The starting design was an antibody Fv modelled against an HMA domain-containing protein from an Alphaproteobacteria bacterium.

Target: MSVGTAASALDKTLVTAATQENKTLSFAIENMTCALCPITVRKAMEQVSGVEEVKVDFEAKTATVIFDPKRATPEAIAAASTNAGYPAQVIGKN

Starting Fv: VH: QVQLLESGAELARPGASVKLSCKASGYTFTDYGMQWVRQRPGQGLEWIGAIDPKTGETRYSQKFKGKATLTADTSSSTASMQLSSLASEDSAVYYCARFDHTKDYWGQGTSVTVSS VL: DIQMTQSPSSLSASLGGKVTITCKANQDLSGYLAWYQHKPGKGPRLLIYYATKLESGISSRFSGSGSGRDYSFSISNLEPEDAATYYCLQWSNEPETFGGGTKLEIK

The two are predicted to dock like this:
Amino acid sequence: MSVGTAASALDKTLVTAATQENKTLSFAIENMTCALCPITVRKAMEQVSGVEEVKVDFEAKTATVIFDPKRATPEAIAAASTNAGYPAQVIGKN
Amino acid sequence: QVQLLESGAELARPGASVKLSCKASGYTFTDYGMQWVRQRPGQGLEWIGAIDPKTGETRYSQKFKGKATLTADTSSSTASMQLSSLASEDSAVYYCARFDHTKDYWGQGTSVTVSS
Amino acid sequence: DIQMTQSPSSLSASLGGKVTITCKANQDLSGYLAWYQHKPGKGPRLLIYYATKLESGISSRFSGSGSGRDYSFSISNLEPEDAATYYCLQWSNEPETFGGGTKLEIK
Repeated sequence: MSVGTAASALDKTLVTAATQENKTLSFAIENMTCALCPITVRKAMEQVSGVEEVKVDFEAKTATVIFDPKRATPEAIAAASTNAGYPAQVIGKN
Repeated sequence: QVQLLESGAELARPGASVKLSCKASGYTFTDYGMQWVRQRPGQGLEWIGAIDPKTGETRYSQKFKGKATLTADTSSSTASMQLSSLASEDSAVYYCARFDHTKDYWGQGTSVTVSS
Repeated sequence: DIQMTQSPSSLSASLGGKVTITCKANQDLSGYLAWYQHKPGKGPRLLIYYATKLESGISSRFSGSGSGRDYSFSISNLEPEDAATYYCLQWSNEPETFGGGTKLEIK
């Protein structure tokens, strides 16, 4: 009887994907007065490289953004909304 | 390019319901809101409401709450409006429009006629 | 709802002339006003947004001005294709509301 020992070449078979350390920040949004203005803000912010998710709250006049801080900055995210006609400023602290 | 193609004319009896459709092409359907506007004969334009196709969230003018129901089907890139409890006052041309406030695209309009 | 009073309701003008249409709101719009052209059998067409900004591809014969509650729209050097109904639209507050429209005829 021989027990076949599979030569394990699995030294890289379980490569764990690098965990992305996202940040969440909220922005105050001006000019967001119409029913679908939130969609324009969301689209503008989502187009910033490194932005993962944008949730716009029309009643609070805020956008909450989840992003990869190695690829996106709060300033670039705010600028994207501002350039689309919706001035944005970070609210709260990092 | 961007196109919004609305469904064909509707003839309905009072009390019935109709469902109008607006098929979008030439852009990512979920990136823009869809609004609905009507024009009654001899009248100006009236805003009905809007839908966010990504979330399904809707907003309505108070006048049209209970009258209009907006939906969006992302698999077919189609926005729809159901008009319920039709009355003669609902006879109008109904437009869908991609919402951007800086650049809009409009459908050709769907005529709805409510007659006894 | 914001009430929009658009004047006049109709007007006639000669080719090459100039017309001015006004919209007055019952509250401050802060420039959140657009102007649309509407011809029978077609969807409306955006001409001016943010009260004064010309939409891409629209002739500079169209212009908008105003602030607060009072806004104006002008067409210079009128052409036959300018015959249409014109509407202002406020988007300062939900629900968005249109003016009553101005039907322009070219003689």

Numbering runs sequentially along each chain. The heavy chain covered a target helix, with F99 against L36, D52 salt-bridged to R42, and K54 to E46. The light chain met the preceding target loop around N31 and T33. All structures and binding effects here were computed, so none is an experimental finding.

## Trial 1: light-chain E94->S

E94, in CDR-L3, only grazed target T33, A35 and F58. With serine, predicted affinity increased greatly, and this became the best design so far. S94 made a backbone-to-backbone hydrogen bond with target T33 and packed against C34 and A35. The shorter side chain probably let the two loops draw together.

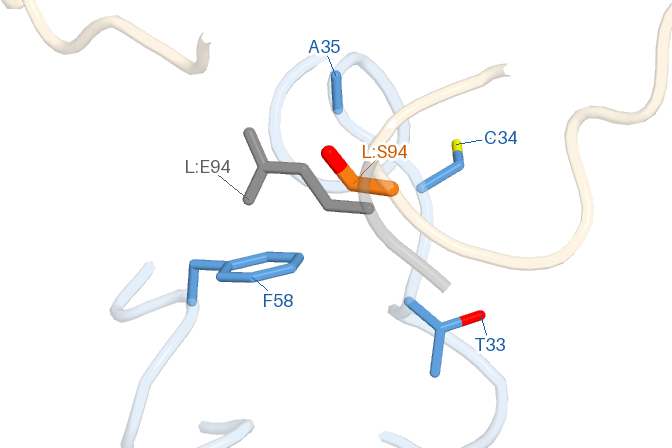
Light-chain E94->S beside target T33, C34, A35 and F58, with the old side chain gray, the new one orange and target residues blue. Here and below, any dashes link polar atoms that lie close in one sampled model; some don't hold up in repeat predictions, and the text doesn't count them.

## Trial 2: heavy-chain D100->P

D100, in CDR-H3, had no stable contact with the target. Proline was predicted to be very harmful. It made no lasting contact either, and neighbouring heavy-chain H101 lost its packing against target C37. Proline restricts the backbone and lacks an amide hydrogen, so it may have distorted the loop.

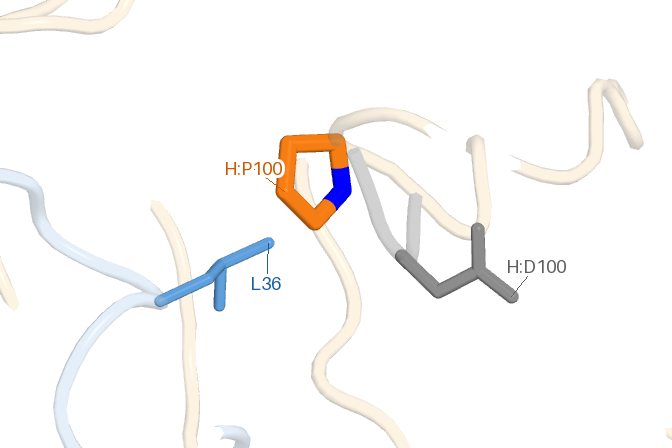
Heavy-chain D100->P near target L36, with the old binder overlaid on the new pose.

## Trial 3: heavy-chain K54->D / light-chain S94->M

Heavy-chain K54 paired with target E46 but lay close to the like-charged R42, while light-chain S94 held the T33 backbone. Predicted binding was much weaker for the double mutant. D54 formed salt bridges with target R42 and K43 in place of E46. M94 packed on target A35 and F58 but lost the backbone bond. Either mutation could have been responsible, though methionine may have recreated the crowding suspected for glutamate.

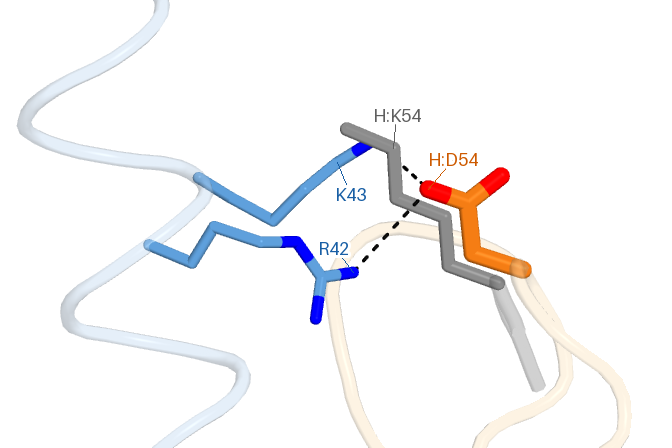
Heavy-chain K54->D beside target R42 and K43, with the old binder overlaid on the new pose.

## Trial 4: heavy-chain T58->A / F99->W

T58, in CDR-H2, made no consistent target contact, and F99, in CDR-H3, rested on target L36. The pair ranked higher, and both mutations were carried forward. W99 still packed on L36, and A58 stayed clear of the target. A larger ring might cover the leucine better, but neither mutation was tested alone.

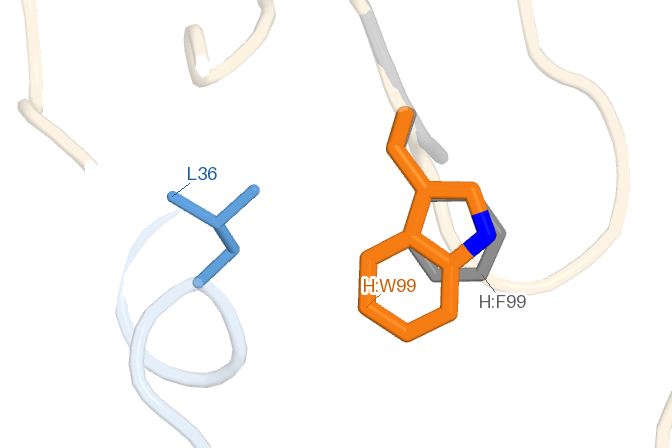
Heavy-chain F99->W against target L36.

## Trial 5: light-chain N93->L

N93 just brushed target T33. Leucine was predicted to be harmless but no improvement, and was not kept. It did pack against T33, so a little more nonpolar contact there apparently counted for little.

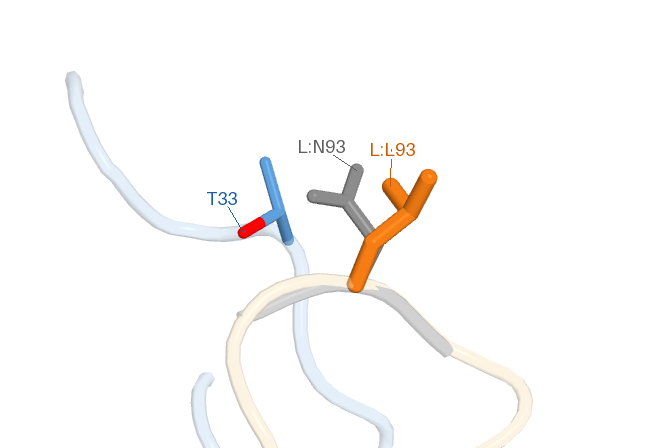
Light-chain N93->L beside target T33.

## Trial 6: heavy-chain D52->Q

D52, in CDR-H2, packed on target I39 and formed a salt bridge with R42. The glutamine variant ranked far lower. It could not be placed on the target with confidence, leaving its contacts unknown. Removing the negative charge that met R42 was a plausible cause.

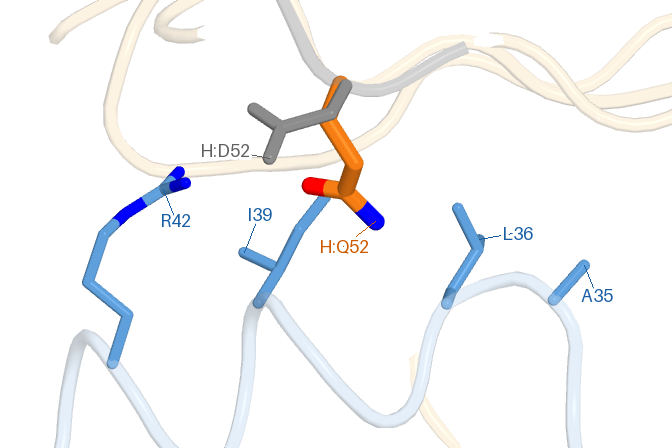
Heavy-chain D52->Q near target I39 and R42, with the variant overlaid on the earlier design's pose.

## Trial 7: heavy-chain D31->E

D31, in CDR-H1, lay against target K43 and near the like-charged E46. Predicted affinity hardly moved, and aspartate stayed. E31 only skimmed target I39 and K43. Looser packing may have offset any relief from repulsion.

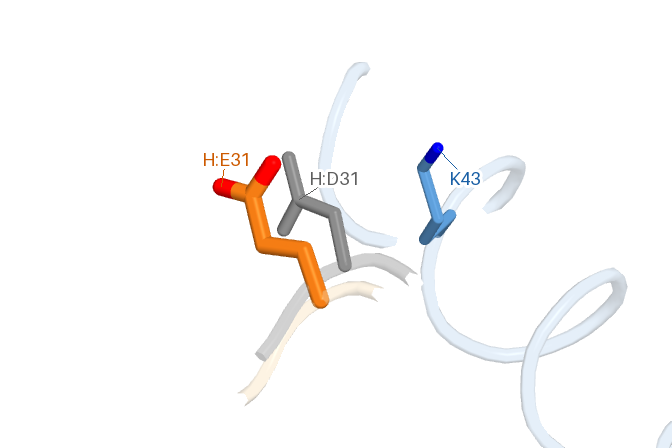
Heavy-chain D31->E beside target K43.

## Trial 8: light-chain Y32->L

In the best design so far, this CDR-L1 tyrosine made only glancing contact with target N31 and G85. Leucine ranked about the same and was not adopted. L32 had no persistent contact, suggesting that the ring had contributed little. Elsewhere, light-chain W91 gained packing on target C34, while heavy-chain W99 lost it on L36.

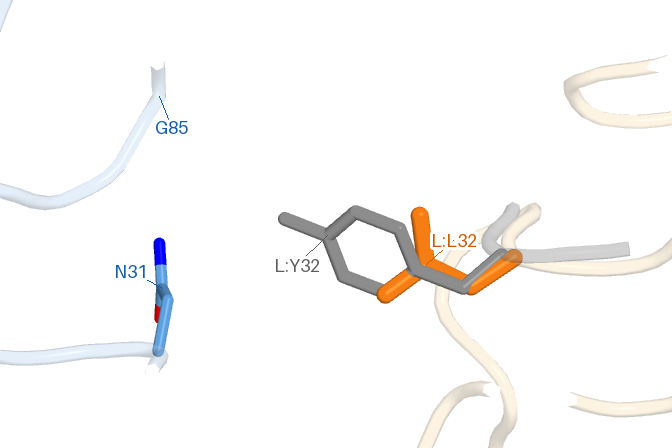
Light-chain Y32->L near target N31 and G85.

## Trial 9: light-chain Y32->P

Proline replaced the same tyrosine at the fringe of target N31 and G85. Predicted binding was again essentially unchanged, so tyrosine remained. P32 did not engage the target, and this loop seemed to tolerate a constrained backbone.

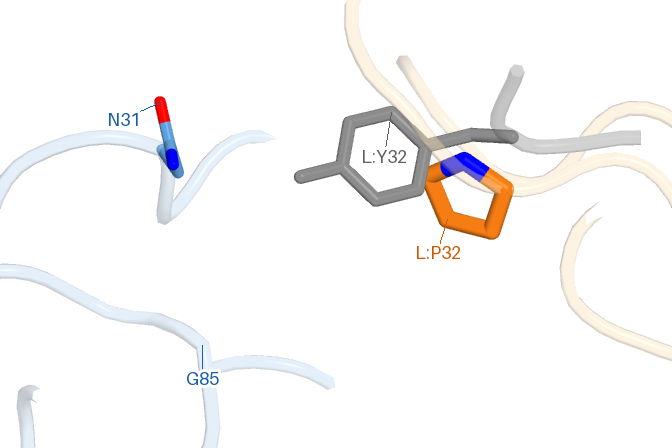
Light-chain Y32->P near target N31 and G85.

## Trial 10: heavy-chain T55->Y

T55, in CDR-H2, lightly touched target R42. Predicted affinity decreased with tyrosine. Yet Y55 packed on target R42 and K55 and hydrogen-bonded to the V54 backbone, and heavy-chain E57 gained a salt bridge with target K55. These added contacts did not explain the decline.

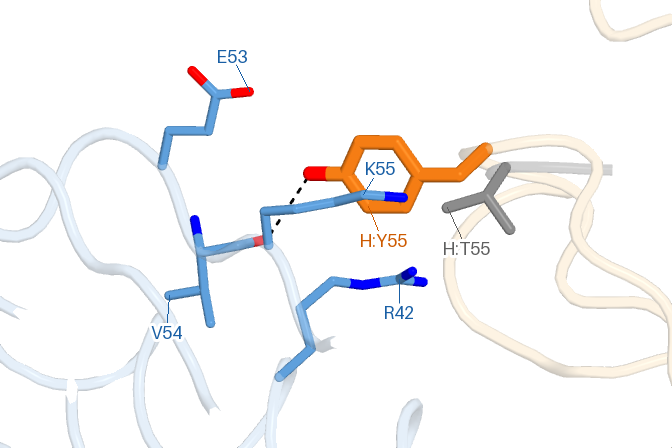
Heavy-chain T55->Y among target R42, E53, V54 and K55.

## Trial 11: heavy-chain H101->W

H101, in CDR-H3, packed against target C34. Tryptophan was predicted to be harmful. W101 gave up that contact and only grazed target T40, A84 and Y86, perhaps because it was too large for the space beside the cysteine.

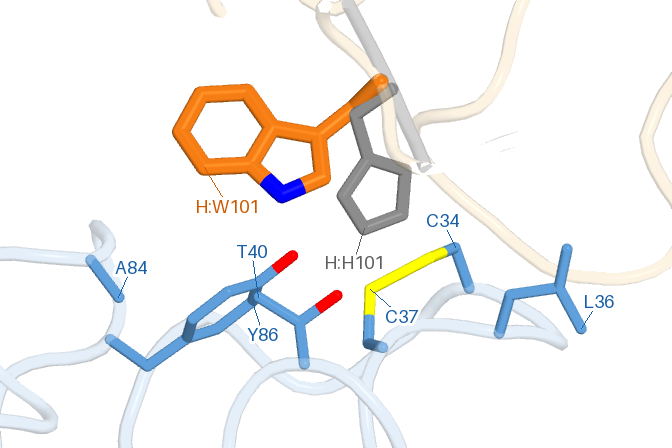
Heavy-chain H101->W near target C34, T40, A84 and Y86.

## Trial 12: heavy-chain D52->L

This mutation returned to the aspartate that contacted target I39 and R42. Predicted binding was far weaker. L52 kept the I39 packing but could not form the salt bridge, and nearby hydrogen bonds rearranged. Together with the glutamine result, this pointed to charge as the important feature.

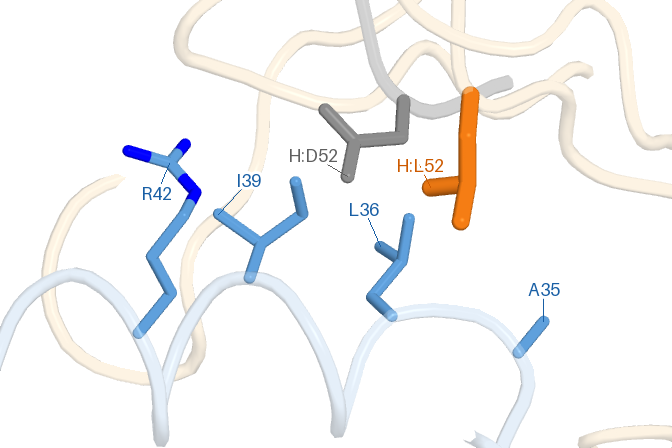
Heavy-chain D52->L beside target I39 and R42.

## Trial 13: light-chain S94->G

S94 bonded to the target T33 backbone and packed on C34 and A35. The glycine variant ranked lower. G94 kept the hydrogen bond but lost the packing, and heavy-chain R59 lost a salt bridge with target E59. A small side chain probably helped by filling the gap or steadying the loop.

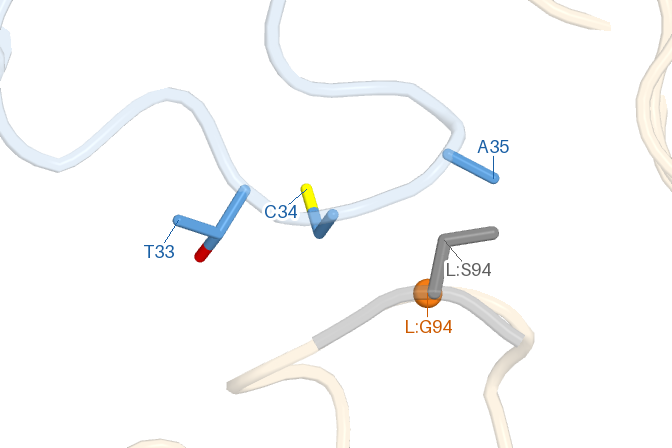
Light-chain S94->G beside target T33, C34 and A35.

## Trial 14: light-chain Y32->R

The tyrosine still sat loosely beside target N31 and G85. Arginine increased predicted affinity and joined the best design so far. R32 hydrogen-bonded to the target N31 backbone and packed on N31 and Y86, while light-chain W91 gained contact with C34. That W91 contact had also appeared with leucine, without benefit, so arginine's reach and hydrogen bonding were the likelier explanation.

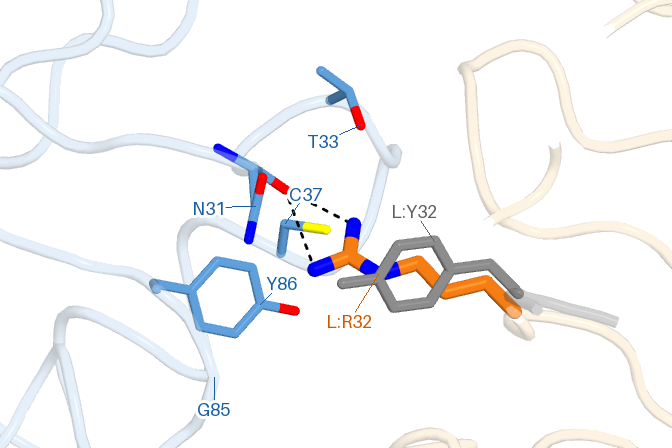
Light-chain Y32->R among target N31, T33, G85 and Y86.

## Trial 15: heavy-chain G33->N

G33, in CDR-H1, was in faint contact with target L36 and I39. Asparagine caused a large decrease in predicted affinity. N33 packed on L36 and hydrogen-bonded to the target A35 backbone, but heavy-chain A50 lost its packing on L36, as did light-chain R32 on N31. The added side chain may have taken up room the target needed.

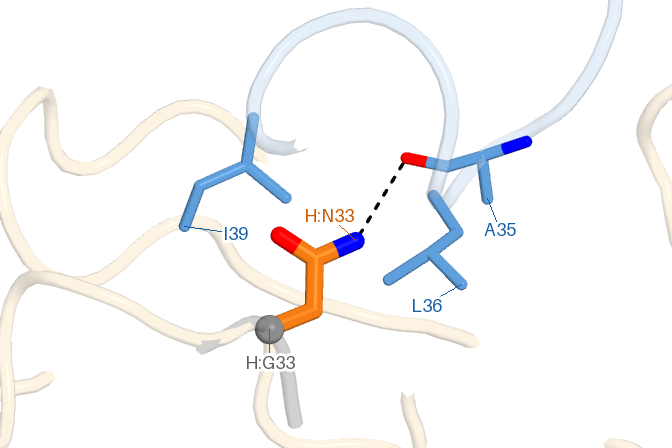
Heavy-chain G33->N beside target A35, L36 and I39.

## Trial 16: light-chain S94->D

S94 still held the target loop at T33, C34 and A35. Aspartate made no real difference to predicted binding, and serine was retained. D94 preserved those contacts, although light-chain E96 lost a hydrogen bond to the target A35 backbone. Since a short acid was tolerated, the original glutamate's drawback was probably length more than charge.

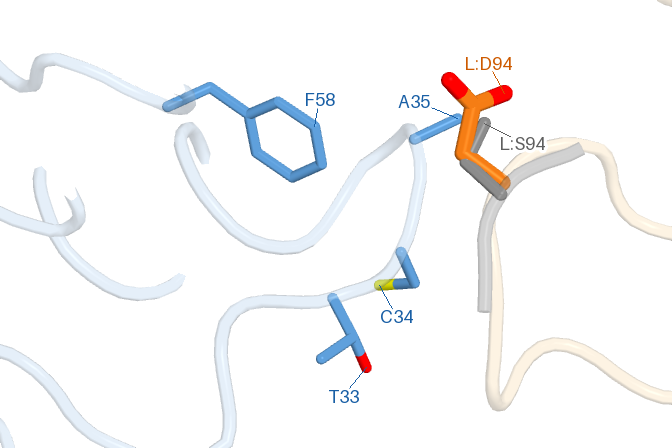
Light-chain S94->D beside target T33, C34, A35 and F58.

## The final design and what the target wants

The best design overall came from trial 14, combining heavy-chain T58->A / F99->W with light-chain Y32->R / E94->S. It ranked far above the start, with a confidently predicted interface.

Final Fv: VH: QVQLLESGAELARPGASVKLSCKASGYTFTDYGMQWVRQRPGQGLEWIGAIDPKTGEARYSQKFKGKATLTADTSSSTASMQLSSLASEDSAVYYCARWDHTKDYWGQGTSVTVSS VL: DIQMTQSPSSLSASLGGKVTITCKANQDLSGRLAWYQHKPGKGPRLLIYYATKLESGISSRFSGSGSGRDYSFSISNLEPEDAATYYCLQWSNSPETFGGGTKLEIK

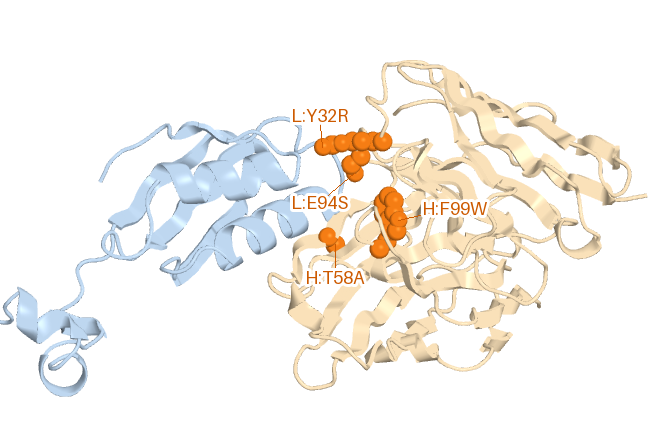
The final complex, with the target pale blue, the binder pale orange and side chains that differ from the start as orange spheres.

Along the target loop from N31 to A35, the predictions favor a close fit with hydrogen bonds to the backbone. Light-chain position 94 suited a short side chain, serine or aspartate, better than glycine or glutamate. At light-chain 32, arginine's long, hydrogen-bonding side chain beat tyrosine, leucine and proline.

On the target helix, they favor aspartate at heavy-chain 52 to meet R42. Target L36 was covered by an aromatic ring at heavy-chain 99, where tryptophan was preferred in combination with A58, and glycine at heavy-chain 33 appeared to leave it room.

The changes to avoid, by these predictions, are a neutral residue at heavy-chain 52, proline at heavy-chain 100, and added bulk at heavy-chain 33, 55 or 101. New contacts alone were a poor guide, as several variants gained them and still ranked lower.